Engineer: The target is RimM, a ribosome maturation factor from Bacillota, possibly just one domain of it. Its sequence is: MNRNNLLKILKNCEKNKEIVRIYLKYEDNYYYYIPIKINEEFFLGTEEEDFLLDGYSIRRIKDIKSAEPRDDLTSTIIKEEGLLENLIIPEIDLNSWENIFSSLSKINQNIIIEDEYNEEFWIGKIIDIKRDYILFKHFDADGIWSEEPIKIGYNIVTSITFNSRYVDVFSKYV

The starting binder is a nanobody, numbered sequentially along its chain: DVQLVESGGGLVQPGGSLRLSCAASESISRRALMAWYRQGPGEQRELVAVILSKNFIKYADSVKGRFTISRDNAKNMVYLLMSNLRPEDTAVYYCNRLLGGPWGQGTQVTVSS

What is the site like?

Analyst: The target's strands present acidic residues such as Glu47, Glu49 and Glu114, along with Arg59 and the aromatic Tyr30, Tyr31 and Phe121. Loops add Glu116 and Asp142, and a helical stretch supplies Tyr166 and Phe170. All structures and binding effects here come from prediction, not laboratory measurement.

Engineer: The first trial is Arg31→Lys + Phe56→Val, in the binder's CDR1 and CDR2. How does it fare?

Analyst: It is computed to be unfavorable, so the start stays. Arg31 formed a salt bridge with the target's Glu114 and hydrogen bonds with Ser159 and Thr161, while Phe56 lay against Phe121, Ile123, Phe139 and Phe170. Valine probably covers that hydrophobic patch poorly, but the variant has no reliable placement, and either substitution could be responsible.

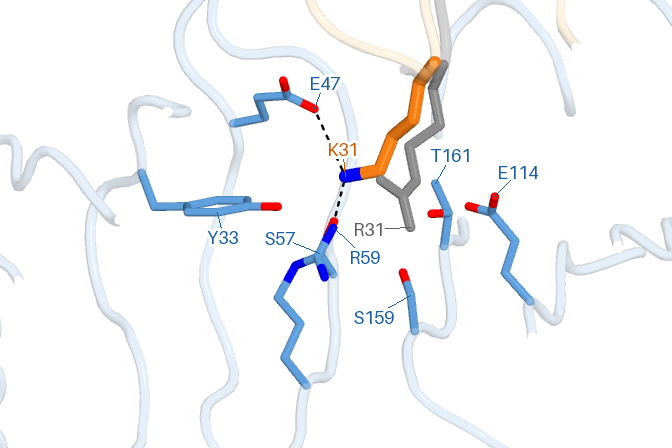
Arg31→Lys near the target's Arg59, Glu114 and Thr161, with the old side chain gray, the new one orange and target residues blue. Dashes in these pictures mark polar contacts in a single prediction; only those that persist from model to model count as bonds in the text.

Engineer: What about Arg30→Asp in CDR1?

Analyst: That is expected to hurt, and it is dropped. Arg30 paired with the target's Glu27, Glu114 and Glu116 and rested on Tyr31. The model cannot confidently position the variant, but an aspartate among those acids would presumably be repelled.

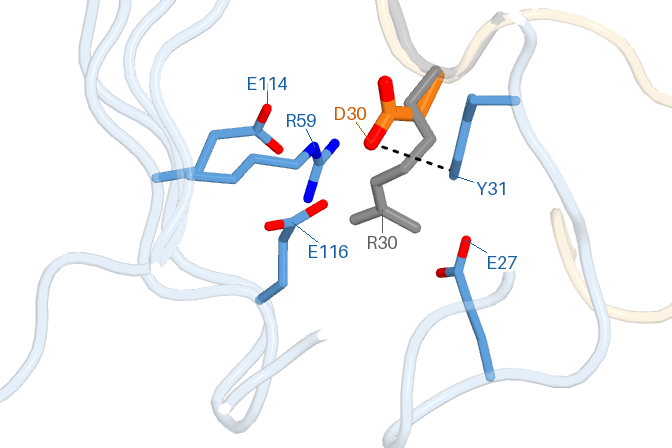
Arg30→Asp with the target's Glu27, Tyr31, Glu114 and Glu116.

Engineer: And Arg31→Asn + Ser53→Arg, in CDR1 and CDR2?

Analyst: That design is far more likely to bind, by the model, and becomes the best design so far. Asn31 still touches the target's Thr161, giving up the Glu114 salt bridge and the hydrogen bonds but no longer holding a positive charge beside Arg59. Arg53 keeps serine's contact with Phe121 and picks up Glu114. The binder's Ser29 gains a backbone hydrogen bond to Glu49, though its Arg30 now lies near Arg59. Relieved repulsion at 31 may contribute, but this trial cannot divide the credit.

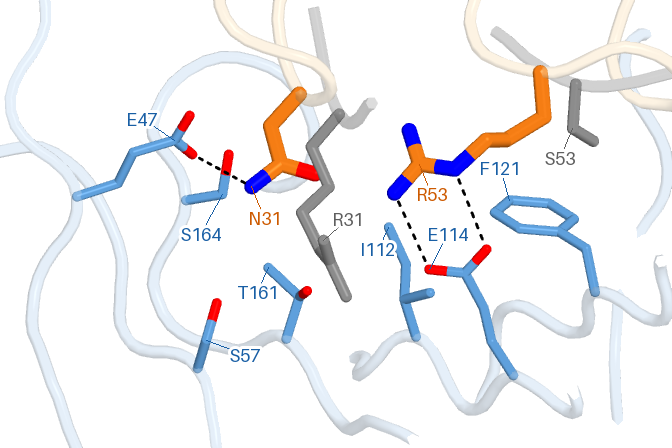
Arg31→Asn + Ser53→Arg with the target's Glu114, Phe121 and Thr161.

Engineer: What does Arg53→Ile + Phe56→Ile do in CDR2?

Analyst: It is predicted to be severely damaging and is discarded. No trustworthy binding arrangement emerges. Isoleucine cannot reproduce Arg53's salt bridge to the target's Glu114, and its branched chain may fit badly where Phe56's flat ring lay. Either could matter.

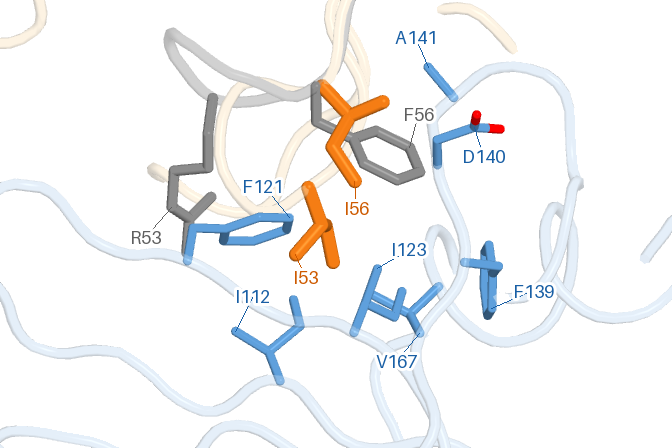
Arg53→Ile + Phe56→Ile laid onto the earlier design's pose, with the target's Phe121, Ile123 and Phe139.

Engineer: How about Arg53→Ala alone?

Analyst: It is predicted to be tolerated, without a gain, so Arg53 stays. Alanine still touches the target's Phe121, while the Glu114 salt bridge goes, as does the binder's Ala32 contact with Tyr166. That bridge seems dispensable, which suggests Asn31 drove the earlier gain and Phe56's replacement the last loss.

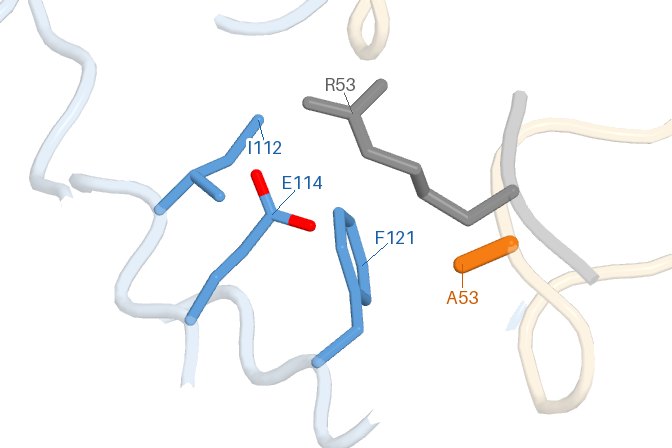
Arg53→Ala with the target's Ile112, Glu114 and Phe121.

Engineer: What happens with Ala32→Ser in CDR1?

Analyst: The computed effect is neutral, and alanine remains. Serine preserves the contact with the target's Tyr166 and adds a hydrogen bond to Glu49, while the binder's Ser27 gains one to Asn29. Such bonds may merely replace bonds to water.

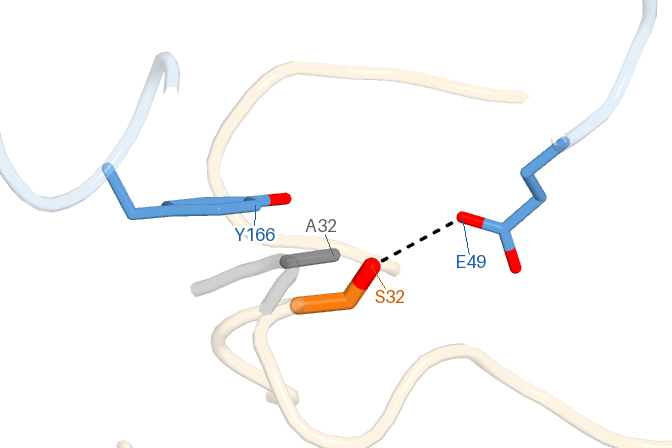
Ala32→Ser with the target's Glu49 and Tyr166.

Engineer: And Asn31→Thr + Arg53→His?

Analyst: The pair is about equally likely to bind, by the model, and is not adopted. Threonine keeps the target's Thr161 and also reaches Ile112. Histidine stays against Phe121 without the Glu114 salt bridge. Position 31 apparently accepts another small, uncharged polar residue.

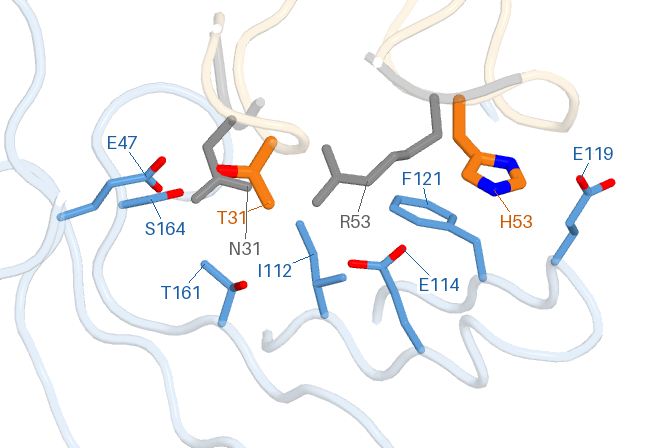
Asn31→Thr + Arg53→His with the target's Ile112, Glu114, Phe121 and Thr161.

Engineer: How does Arg30→Ser compare?

Analyst: It is computed to be unfavorable, so arginine stays. Serine still meets the target's Tyr31 and avoids the like charge of Arg59, but forfeits the salt bridges to Glu114 and Glu116. Since even a neutral replacement loses ground, those pairings probably outweigh the repulsion.

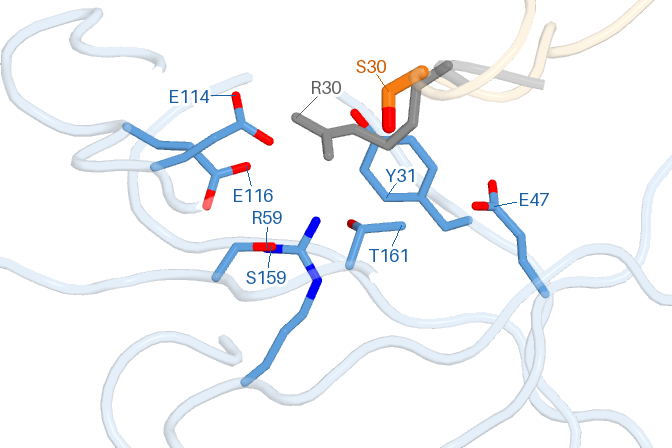
Arg30→Ser with the target's Tyr31, Arg59, Glu114 and Glu116.

Engineer: What of Asn31→Asp + Ala32→Leu, both in CDR1?

Analyst: Together they are expected to hurt, and neither is kept. Asp31 loses the target's Thr161 and puts a negative charge near Glu47 and Glu114. Leu32 contacts Glu49 as well as Tyr166, while the binder's Ser29 loses its backbone hydrogen bond to Glu49. Repulsion is a plausible cause, as is leucine's bulk shifting the loop.

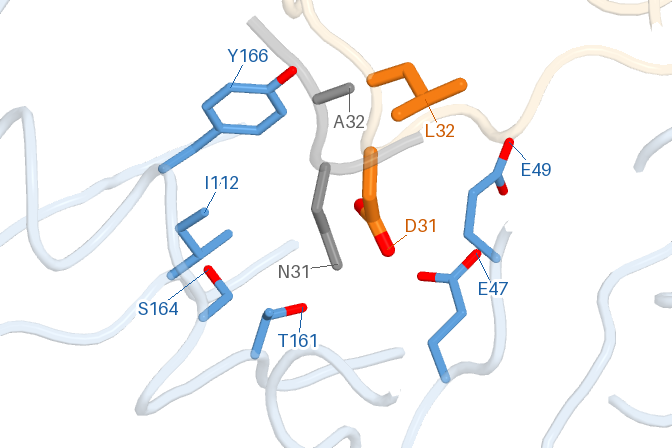
Asn31→Asp + Ala32→Leu with the target's Glu47, Glu49, Thr161 and Tyr166.

Engineer: And Arg30→Ser + Leu99→Gly, in CDR1 and CDR3?

Analyst: This variant is less likely to bind, by the model, and is set aside. Ser30 only grazes the target's Tyr31 and Glu47, with arginine's salt bridges gone. Leu99 lightly brushed Arg165 and Val169, whereas glycine makes no lasting contact. Ser30 was unfavorable alone, so glycine's share is unclear.

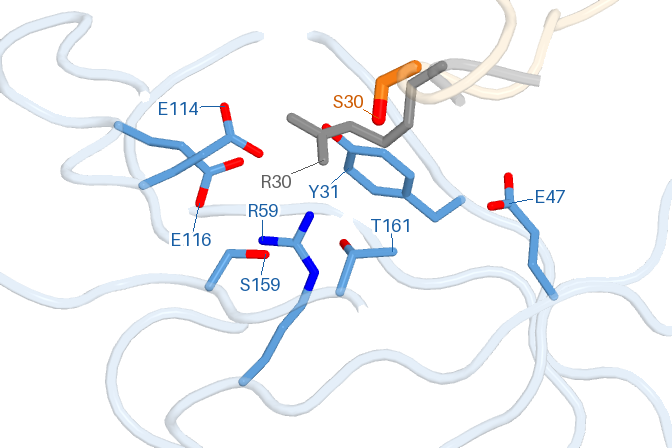
Arg30→Ser with the target's Tyr31, Glu47, Glu114 and Glu116.

Engineer: What is the outcome of Asn31→Lys + Phe56→Ile?

Analyst: It is predicted to be highly damaging and is not carried forward. Asn31 sat against the target's Thr161 and Phe56 on the hydrophobic patch, but the variant finds no dependable position. Lysine could restore a positive charge near Arg59, and isoleucine removes the ring. Their effects cannot be separated.

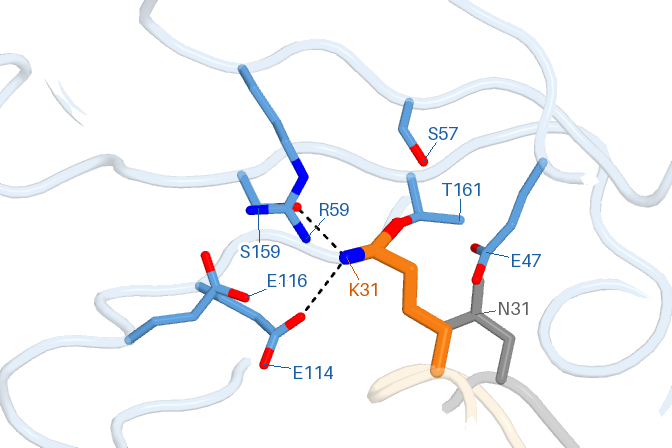
Asn31→Lys with the target's Arg59, Glu114 and Thr161.

Engineer: What about Arg97→Val in CDR3?

Analyst: It is predicted to be tolerated but no better, so Arg97 remains. The salt bridge to the target's Glu49 gives way to packing against Tyr166, and the binder's framework Asp1 gains a backbone hydrogen bond to Asp50. The new contacts may offset the lost one.

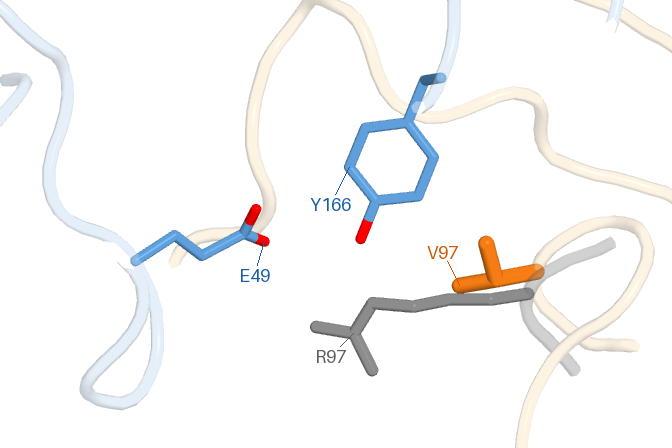
Arg97→Val with the target's Glu49 and Tyr166.

Engineer: How does Leu33→Ala in CDR1 do?

Analyst: It is predicted to be advantageous and joins the best design so far. Alanine touches the target's Tyr166 and Phe170, just as leucine did. In addition, the binder's Leu52 now reaches Phe170, and its Leu98 settles against Tyr166 with a backbone hydrogen bond. The smaller side chain probably lets neighboring loops close in on the helix.

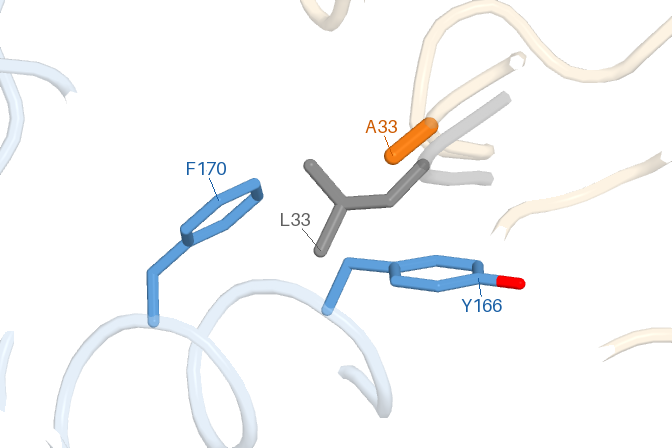
Leu33→Ala with the target's Tyr166 and Phe170.

Engineer: And Ser27→Arg, also in CDR1?

Analyst: That is expected to help, and it is carried forward. Like serine, arginine lies against the target's Tyr30 and hydrogen-bonds to its backbone, but it also forms a salt bridge with Glu47. The binder's Arg30 gains a hydrogen bond to Tyr31, while its Asn31, Ala74 and Asn76 lose contacts with Thr161, Asp28 and Asn29, respectively. The long, positive side chain seems to suit this acidic area well enough to cover those losses.

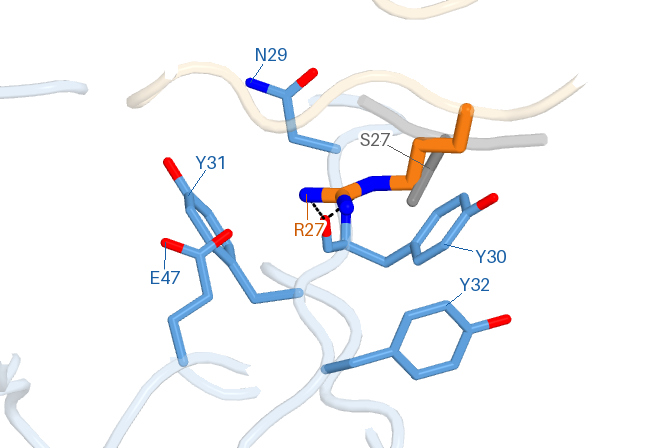
Ser27→Arg with the target's Asn29, Tyr30, Tyr31 and Glu47.

Engineer: What does Arg53→Ala do in this background?

Analyst: It is computed to be neutral again, and arginine stays. Alanine retains the target's Phe121 and loses Glu114. The binder's Asn55 gains a hydrogen bond to the Phe121 backbone, its Arg30 is no longer close to Arg59, and its Leu99 slips off Val169. These shifts appear to balance.

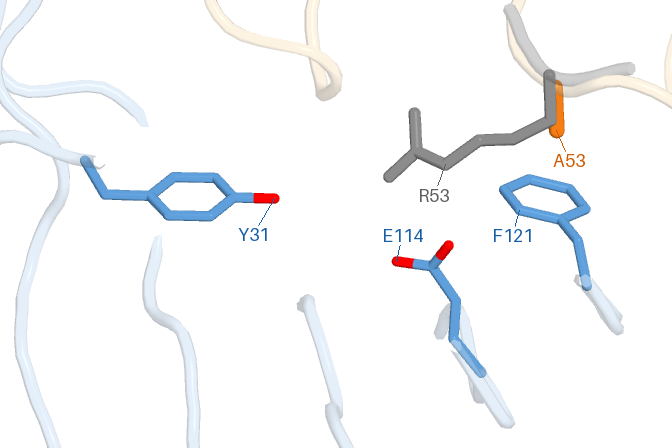
Arg53→Ala with the target's Tyr31, Glu114 and Phe121.

Engineer: Which design is best overall?

Analyst: The one carrying Ser27→Arg + Arg31→Asn + Leu33→Ala + Ser53→Arg. By the model it is far more likely to bind than the start, though its interface is predicted with only moderate confidence. Its sequence is: DVQLVESGGGLVQPGGSLRLSCAASERISRNAAMAWYRQGPGEQRELVAVILRKNFIKYADSVKGRFTISRDNAKNMVYLLMSNLRPEDTAVYYCNRLLGGPWGQGTQVTVSS

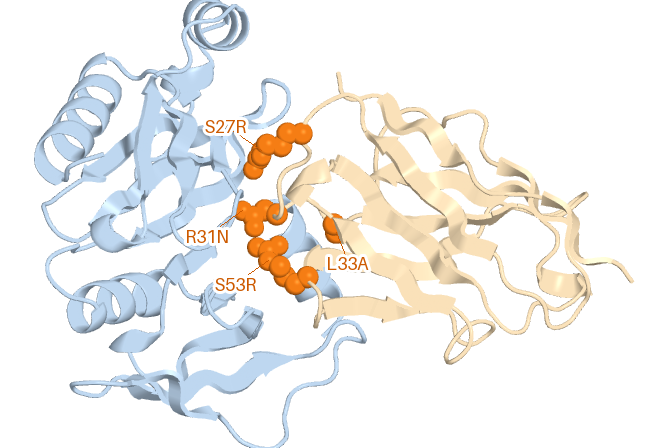
The whole final complex, with the target pale blue, the binder pale orange and side chains that differ from the start as orange spheres.

Engineer: So what does this target want from a binder?

Analyst: The predictions favor arginine at binder positions 27 and 30, facing the target's Glu47 and its Glu114 and Glu116, respectively. Between these acids and Arg59, position 31 appears to suit a small, uncharged polar residue; in the final design Asn31 hydrogen-bonds to Glu47. A small residue is favored at 33, apparently letting the binder's Leu52 and Leu98 reach the target's Phe170 and Tyr166.

Phe56 on the hydrophobic patch looks worth keeping, since every variant replacing it ranks lower, although it is never changed alone. Positions 53 and 97 are more permissive, and their salt bridges seem optional. The predictions argue against aspartate or serine at 30 and, less directly, against either charge at 31 or a branched aliphatic residue at 56.